# Nanobody design against a Citrobacter HNH endonuclease

Target, an HNH endonuclease from Citrobacter: MSLTKIKEVNEALERIREKITLVNDQLLDNETGNPIETTTNKECYTHFIFEGLRFSYHRVVFYLHSGLWPEIVDHIDRNRYNNHPSNLRAATKAENNRNKSKQENATSVYKGVSYHKGSGKWQASITFNGMRKHLGYFTKPEEAARAYDIYAVICFREFAVINNHAETARILDLAKERMIEQRKLEKALSPDE

Starting nanobody, numbered sequentially along the chain: QVKLEESGGGLVQAGGSLRLSCAASGSTSSINFMGWFRQAPGKEREFVADINSFGTVIYYADSVKGRFTIYRDNYKNTVYLQMNSLKPEDTAVYYCNAQLFARRKDYWGQGTQVTVSS

The two are predicted to dock like this:
């Protein structure tokens, strides 16, 4: 996906948060108080158009509920008309296809996050300038996603693509704090300065 | 830490209305959802309604849909539960609840009694 398209989607998600309210499983237009206009395809997936972009209904429900925008959101009970957040989970392409029963590595629904089978925990990592940096192990994938988001802002600044759009301001603040702490450590290890 | 103070409970006739308030203080920036649970005598505590910190995500139990409205004050860390068309089965102690980001320990108010007479 191009950087221009990524920025366009990120901006639309922010305006969705401003203009749409989730009440149970319904997306309501804040201006009218009515359900948003939707279309359901023959495979029972519902979508809508917002600012010229097509959005999957259940992905937006999950986004408003969780603050996260994973690549795939799955219906737990396999009823694609049941878009209540309790029936939605982040999923990998492998889980969605159900063809990868022998694959040992866990695939992640969040950027920079993978399951570590040996520890039973979620690992966060980031690649920057060809170098992979391990960011830690976490009991929940959402915690690993947050750690990735902080470091993505540090590495990529204005070009960062983060998992947790709902906490963008907080992620920016934490990234700034981390950079200040890193500079203090670097100065302490370099007495010539 | 988070402290929750409820108010607005009382005695009301069936069909009447009541508004509960819950004010949060302390480390309120970490709150993801605030809302209400209730517990009738001899029953389990049950979910009633909650609303996220931005006011953009709202959940209702099926038993209160269309009768109760949850909302928040933009100037305060206060959440309100407007209860209309009250029934005797709504009689319970209502507890304010705050759920934090990362879903660690919830915070609870002391509870406020709502009694609906027939």
């Amino acid at each position: 996906m191009s950087l221009t398209k990524i920025k366009e989607v990120n901006e639309a998600l922010e305006r969705i948060r401003e203009k749409i309210t989730l009440v149970n499983d319904q997306l309501l237009d804040n201006e009218t108080g009515n359900p948003i206009e939707t279309t359901t395809n023959k495979e029972c997936y519902t979508h809508f158009i917002f600012e010229g972009l097509r959005f999957s209904y259940h992905r937006v429900v999950f986004y408003l509920h969780s603050g996260l925008w994973p690549e795939i959101v799955d219906h737990i009970d396999r009823n694609r008309y049941n878009n209540h957040p309790s029936n939605l989970r982040a999923a990998t392409k492998a889980e969605n296809n159900r063809n990868k029963s022998k694959q040992e590595n866990a695939t992640s629904v969040y950027k920079g996050v993978s399951y570590h089978k040996g520890s039973g925990k979620w690992q966060a990592s980031i690649t920057f300038n060809g170098m992979r940096k391990h960011l830690g192990y976490f009991t929940k994938p959402e915690e690993a996603a947050r750690a990735y988001d902080i470091y993505a802002v540090i590495c990529f600044r204005e070009f960062a693509v983060i998992n947790n759009h709902a906490e963008t301001a907080r992620i920016l603040d934490l990234a700034k704090e981390r950079m200040i702490e890193q500079r203090k450590l670097e100065k302490a290890l370099s007495p010539d300065e | 830490q988070v402290k929750l103070e409820e108010s607005g409970g009382g005695l009301v006739q069936a069909g009447g209305s009541l508004r509960l308030s819950c004010a949060a203080s302390g480390s309120t920036s970490s709150i993801n959802f605030m809302g209400w649970f209730r517990q009738a005598p001899g029953k389990e505590r049950e979910f009633v309604a909650d609303i996220n910190s931005f006011g953009t995500v709202i959940y209702y139990a099926d038993s209160v849909k269309g009768r109760f409205t949850i909302y928040r004050d933009n100037y305060k860390n206060t959440v309100y539960l407007q209860m209309n068309s009250l029934k005797p089965e709504d009689t319970a102690v209502y507890y304010c609840n705050a759920q934090l980001f990362a879903r660690r320990k919830d915070y609870w108010g002391q509870g406020t009694q709502v009694t609906v007479s027939s």

All structures and binding outcomes here are computed predictions, not measurements.

## 1. Positions 32 and 104

The first candidate mutates the nanobody's asparagine 32 to serine in CDR1 and arginine 104 to phenylalanine in CDR3. Neither original residue holds a steady target contact. Predicted affinity is essentially unchanged, so the starting design remains the baseline. In a shifted pose, Ser32 grazes target Glu158 and Phe104 rests on target Met179.

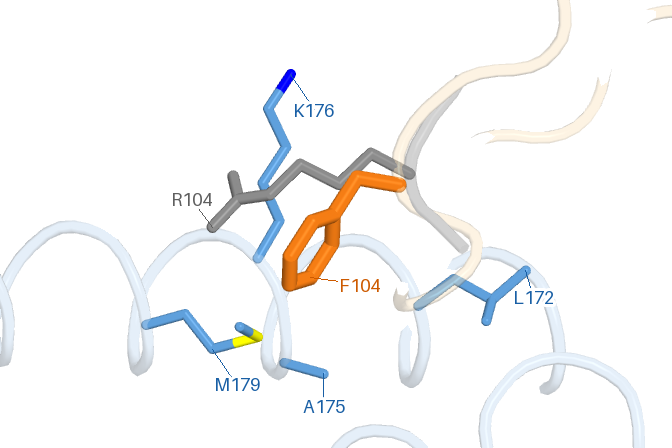
Arginine 104 to phenylalanine near target Leu172, Ala175, Lys176 and Met179, with the old side chain gray (overlaid on the new pose), the new one orange and target residues blue. The close-ups each come from a single predicted structure, whose polar contacts are dashed; the discussion ignores those that don't recur across predictions.

## 2. Position 59

Tyrosine 59 to phenylalanine alters a CDR2 residue that lies against target Asn24 and Pro85 and hydrogen-bonds to His65. The candidate ranks lower and cannot be placed reliably on the target. Only the hydroxyl is removed, so its hydrogen bonding probably helps seat CDR2.

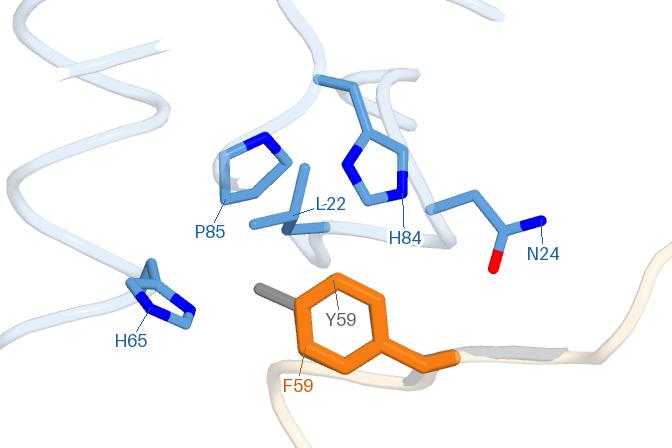
Tyrosine 59 to phenylalanine, overlaid near target Asn24, His65 and Pro85.

## 3. Positions 56, 57 and 102

This candidate combines threonine 56 to glycine, valine 57 to leucine and alanine 102 to arginine. In CDR2, Thr56 pairs backbone to backbone with target Leu22, and Val57 contacts target Leu22 and Leu64; Ala102 in CDR3 has no stable partner. Predicted affinity falls sharply, and no dependable pose emerges. Glycine may loosen the pairing or leucine may crowd it, but the effects cannot be separated.

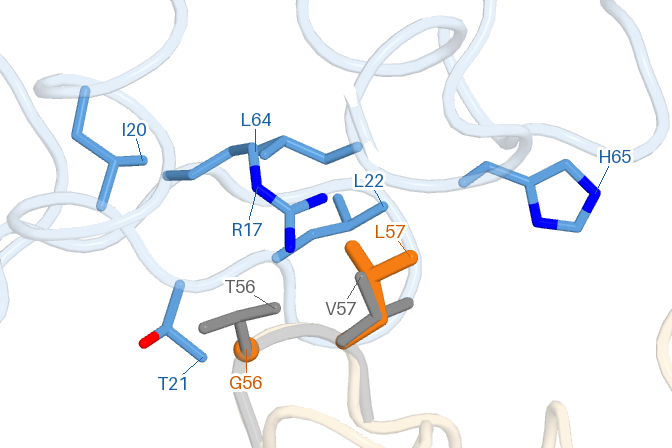
Valine 57 to leucine and threonine 56 to glycine, overlaid near target Leu22 and Leu64.

## 4. Positions 33, 56 and 58

The mutations are phenylalanine 33 to glutamine, threonine 56 to isoleucine and isoleucine 58 to serine. Phe33 in CDR1 makes no lasting contact. Thr56 and Ile58 both form backbone hydrogen bonds with target Leu22, and Ile58 also bonds to Asn24 and covers Val23. The candidate scores far below the baseline, with its placement uncertain. Disruption along this target strand is plausible, though no single mutation can be blamed.

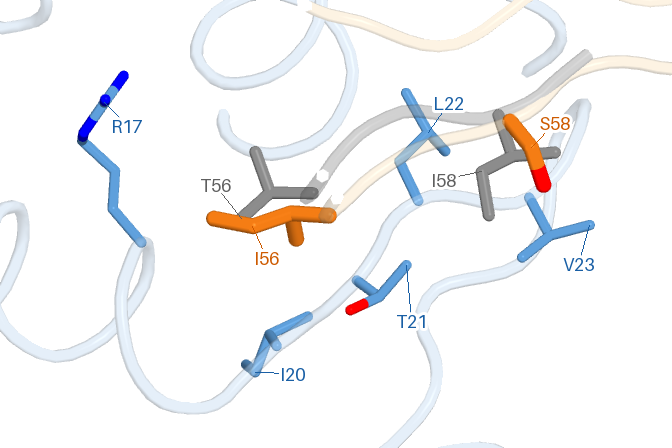
Threonine 56 to isoleucine and isoleucine 58 to serine, overlaid near target Leu22 and Val23.

## 5. Position 58

Isoleucine 58 to threonine changes only the residue covering target Val23. This is expected to reduce affinity greatly, and the model finds no convincing pose. Threonine keeps the branching and backbone groups but is smaller and polar, suggesting that the strand pairing needs hydrophobic support.

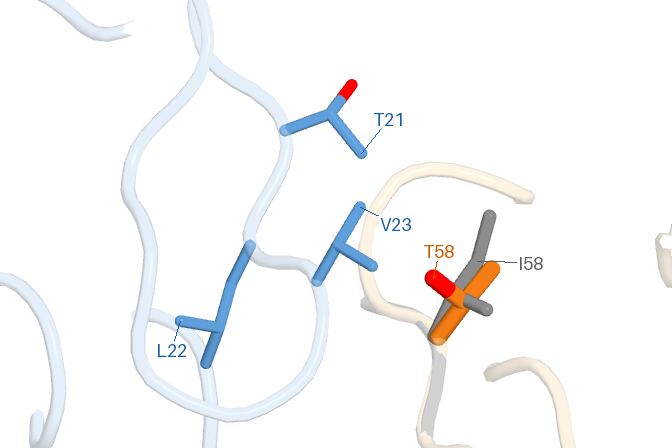
Isoleucine 58 to threonine, overlaid near target Thr21, Leu22 and Val23.

## 6. Positions 57 and 59

Valine 57 to aspartate and tyrosine 59 to serine replace the CDR2 residues facing target Leu22 and Leu64, and Asn24, His65 and Pro85, respectively. The candidate ranks much lower and lacks a reliable pose. A charge beside leucines and the loss of tyrosine's reach could each be costly.

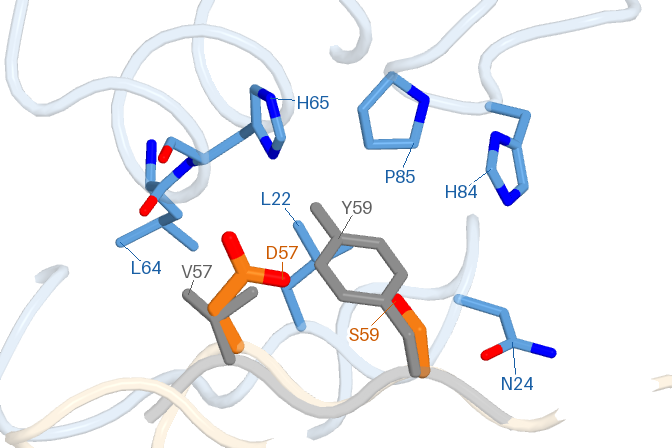
Tyrosine 59 to serine and valine 57 to aspartate, overlaid near target Leu22, Leu64 and His65.

## 7. Positions 99, 104 and 106

In CDR3, this candidate mutates glutamine 99 to arginine, arginine 104 to phenylalanine and aspartate 106 to glutamine. None of the original residues engages the target steadily. Predicted affinity rises markedly, and the candidate becomes the baseline.

The pose shifts, settling Phe104 against target Val153, Ile154, Arg157, Leu172, Ala175, Lys176 and Met179, a largely helical, nonpolar patch suited to an aromatic ring. Arg99 hydrogen-bonds to target Thr168, Gln106 bonds to target Asp173 and the Ala169 backbone, and both touch Leu172. Replacing aspartate may also relieve repulsion from Asp173. The nanobody's Phe33 and framework Phe47 now reach target His165.

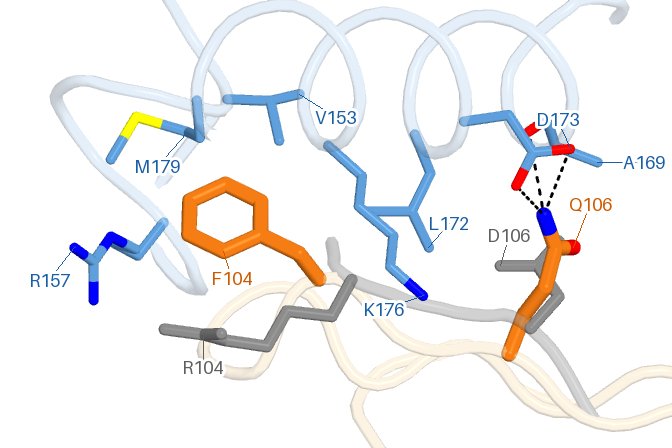
Arginine 104 to phenylalanine and aspartate 106 to glutamine, overlaid near target Val153, Leu172, Asp173 and Met179.

## 8. Positions 99 and 106

Arginine 99 to glutamine and glutamine 106 to aspartate restore the starting residues opposite target Thr168, Ala169 and Asp173, while keeping Phe104. The candidate scores well below the baseline. Neither restored residue holds a contact, the pose moves, and Phe33 and Phe47 leave target His165. As in candidate 1, Phe104 appears insufficient without suitable neighbors.

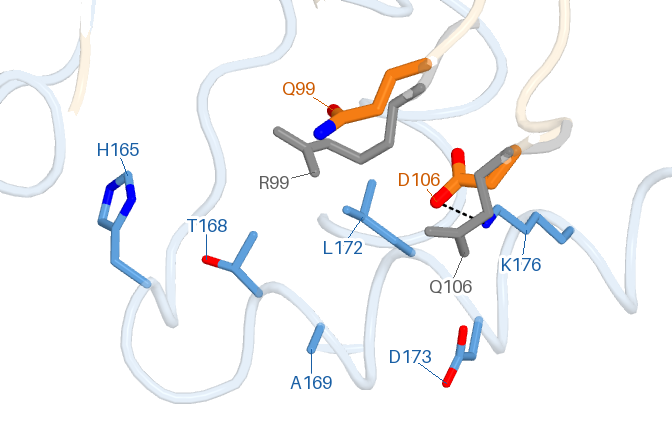
Glutamine 106 to aspartate and arginine 99 to glutamine near target Thr168, Ala169 and Asp173.

## 9. Positions 57 and 59

Next come valine 57 to isoleucine and tyrosine 59 to arginine. In the current pose, Val57 touches target Leu22, Leu64 and His65, while Tyr59 contacts target Asn24 and His165 and hydrogen-bonds to Asp25. Predicted affinity falls steeply, leaving no trustworthy pose. Arginine could in principle pair with Asp25, but may be a poor substitute for a rigid ring; isoleucine's extra bulk may also contribute.

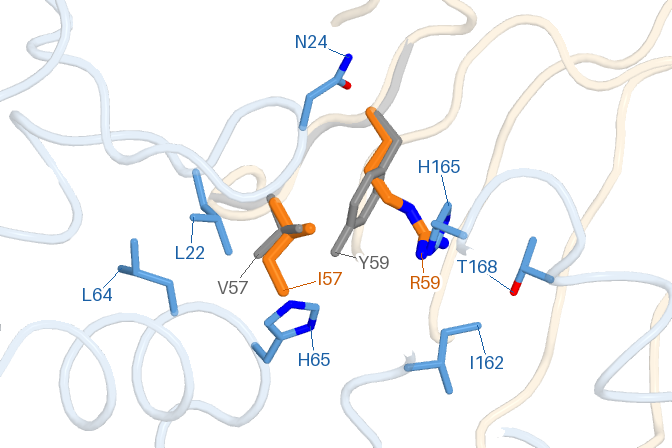
Tyrosine 59 to arginine and valine 57 to isoleucine, overlaid near target Asn24, Leu64 and His165.

## 10. Positions 52, 59 and 102

This candidate carries asparagine 52 to histidine, tyrosine 59 to glycine and alanine 102 to isoleucine. Asn52 in CDR2 bonds to the target's Leu64 backbone, and Tyr59 to its Asp25. Ala102 touches target Glu158 and makes a backbone hydrogen bond to Arg157. The candidate ranks far lower, with its position unresolved. Losing the tyrosine could suffice, so little is learned about the other mutations.

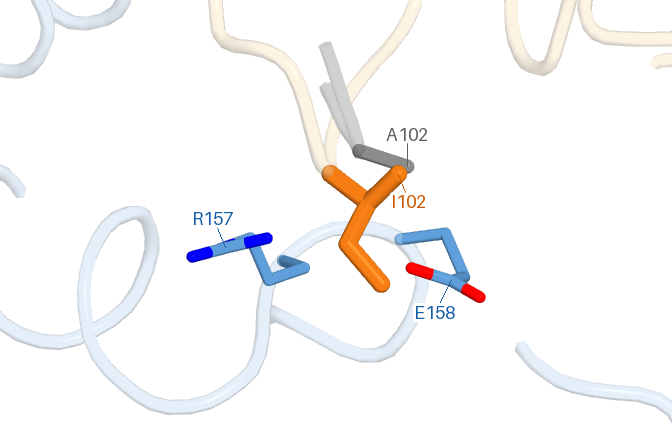
Alanine 102 to isoleucine, overlaid near target Arg157 and Glu158.

## 11. Position 59

Tyrosine 59 to alanine removes the ring and hydroxyl that meet target Asn24, Asp25 and His165. The mutation is expected to reduce affinity severely, and no reliable pose is found. Together with candidate 2, this suggests that the position needs both aromatic bulk and a hydrogen-bonding tip.

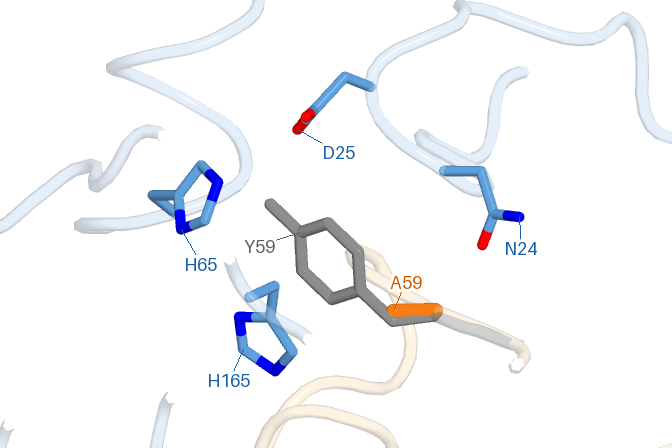
Tyrosine 59 to alanine, overlaid near target Asn24, Asp25 and His165.

## 12. Position 104

Phenylalanine 104 to valine shrinks the side chain on the target's patch around Val153, Leu172 and Met179. The candidate scores below the baseline. Val104 keeps most contacts but misses target Ile154, and Phe54 in CDR2 loses target His65 and Ser66. Valine probably fills the patch less completely.

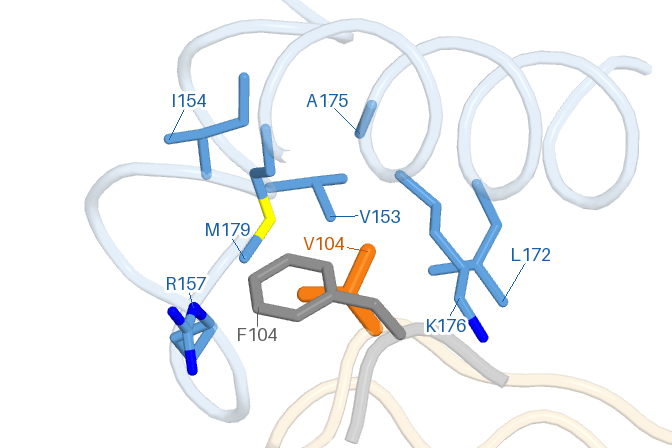
Phenylalanine 104 to valine near target Val153, Ile154, Leu172 and Met179.

## 13. Position 99

Arginine 99 to asparagine shortens a residue that hydrogen-bonds to target Thr168 and lies along Leu172. Predicted affinity falls. Asn99 touches both but forms no hydrogen bond, and nearby contacts rearrange, with Phe104 losing target Leu172. Arginine's length may help hold CDR3 in place.

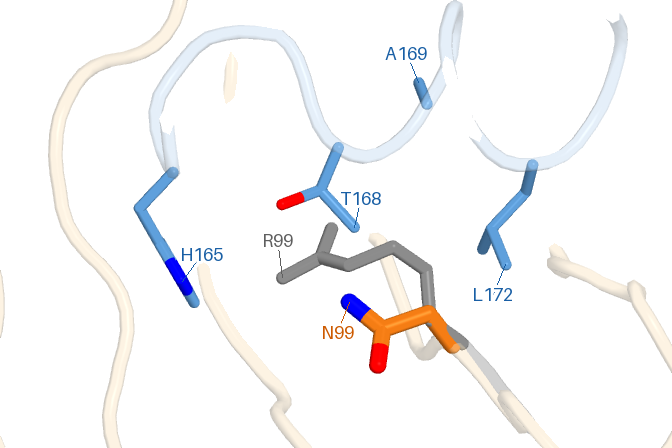
Arginine 99 to asparagine near target Thr168 and Leu172.

## 14. Position 102

Alanine 102 to valine enlarges the CDR3 residue that touches target Glu158 and bonds through its backbone to Arg157. The candidate ranks higher and becomes the baseline. Val102 keeps the Glu158 contact but lacks the hydrogen bond. The contacts do not explain the gain, though a branched side chain might pack more closely or stiffen the loop.

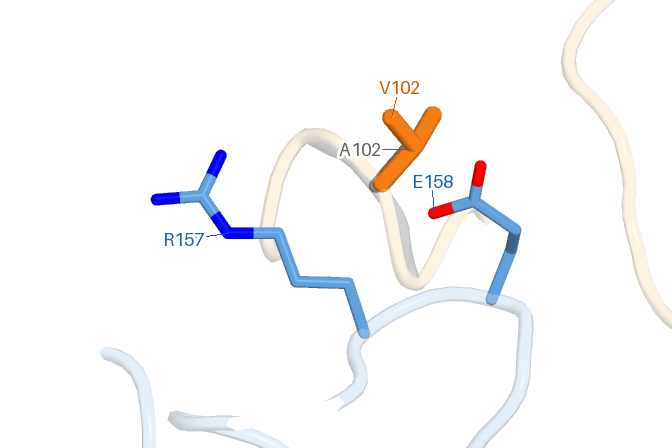
Alanine 102 to valine near target Arg157 and Glu158.

## 15. Positions 100 and 105

Leucine 100 to glutamate and lysine 105 to tyrosine change CDR3's periphery: Leu100 has no steady partner, and Lys105 only brushes target Leu172. The pair is expected to enhance affinity and is carried forward. Glu100 stays clear of the target, while Tyr105 lightly touches target Leu172 and Lys176. Val102 regains the backbone bond to target Arg157, and Arg99 loses its bond to target Thr168. Less positive charge near Lys176 may help, but the contacts offer no clear explanation, and neither mutation is tested alone.

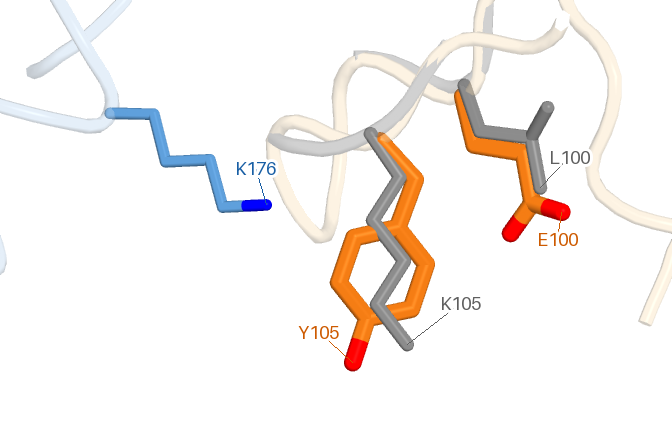
Lysine 105 to tyrosine and leucine 100 to glutamate, shown with target Lys176.

## 16. Positions 59, 101 and 104

The mutations are tyrosine 59 to glutamine, phenylalanine 101 to glutamine and phenylalanine 104 to tryptophan. Tyr59 bonds to target Asp25, Phe101 in CDR3 contacts target Val153, Arg157, Glu158 and Leu172, and Phe104 occupies the adjoining patch. The candidate scores far below the baseline and has no credible pose. The loss of aromatic packing is a likely cause, leaving tryptophan's own effect unknown.

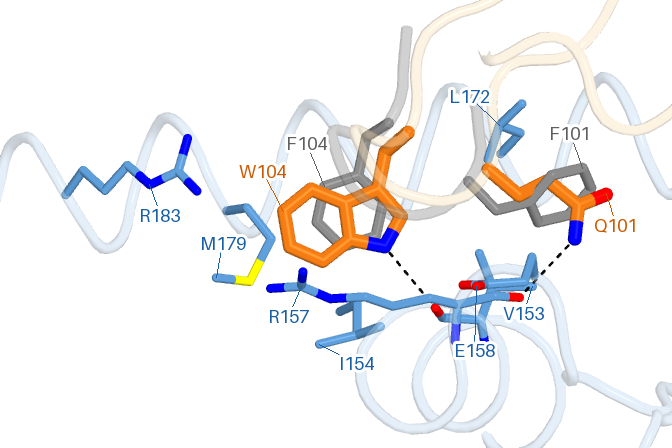
Phenylalanine 104 to tryptophan and phenylalanine 101 to glutamine, overlaid near target Val153, Arg157 and Leu172.

## 17. Positions 54 and 58

Phenylalanine 54 to methionine and isoleucine 58 to glutamate both lie in CDR2. Phe54 rests on target His65, Ser66 and Gly67, while Ile58 covers target Thr21 and Val23 and pairs with the Leu22 and Asn24 backbone. Predicted affinity falls substantially. In a shifted pose, Met54 has no steady contact, Glu58 moves to target His165, and the strand pairing disappears. This fits a hydrophobic requirement at 58, although methionine may share responsibility.

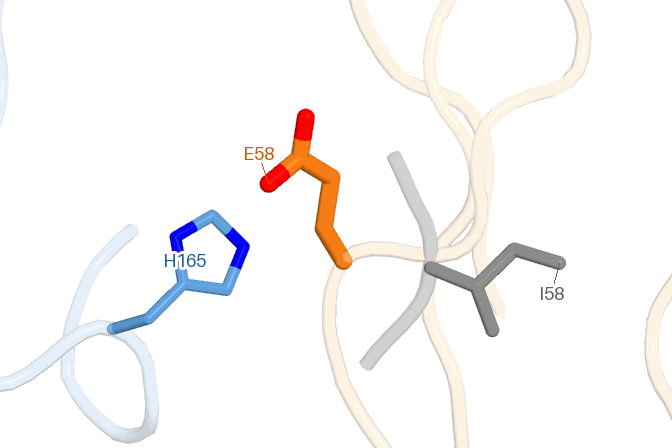
Isoleucine 58 to glutamate, overlaid near target His165.

## Final design and target preferences

Candidate 15 is the best overall. It carries Arg99, Glu100, Val102, Phe104, Tyr105 and Gln106, all in CDR3, ranks far above the start and has a confidently predicted interface.

Final sequence: QVKLEESGGGLVQAGGSLRLSCAASGSTSSINFMGWFRQAPGKEREFVADINSFGTVIYYADSVKGRFTIYRDNYKNTVYLQMNSLKPEDTAVYYCNAREFVRFYQYWGQGTQVTVSS

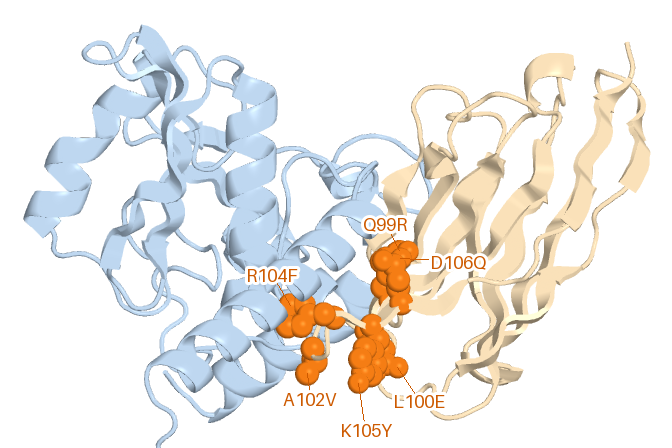
The final complex, with the target pale blue, the nanobody pale orange and the mutated side chains as orange spheres.

The predictions favor preserving CDR2's backbone pairing with target Leu22 and Asn24, supported by hydrophobic Ile58 over target Val23 and by Tyr59 reaching target Asp25. Nanobody Asn52, Phe54, Thr56 and Val57 also line this site, but are never tested singly.

In CDR3, they favor aromatic Phe104 on the target's nonpolar patch, with Phe101 alongside, long Arg99 against target Thr168 and Leu172, and valine over alanine at 102. Neutral, hydrogen-bonding Gln106 beside target Asp173 and the Glu100 and Tyr105 pair have support only in combination.

The predictions argue against polar or charged residues at 58, any tested replacement of Tyr59, shorter side chains at 99 or 104, and restoring Gln99 and Asp106 together.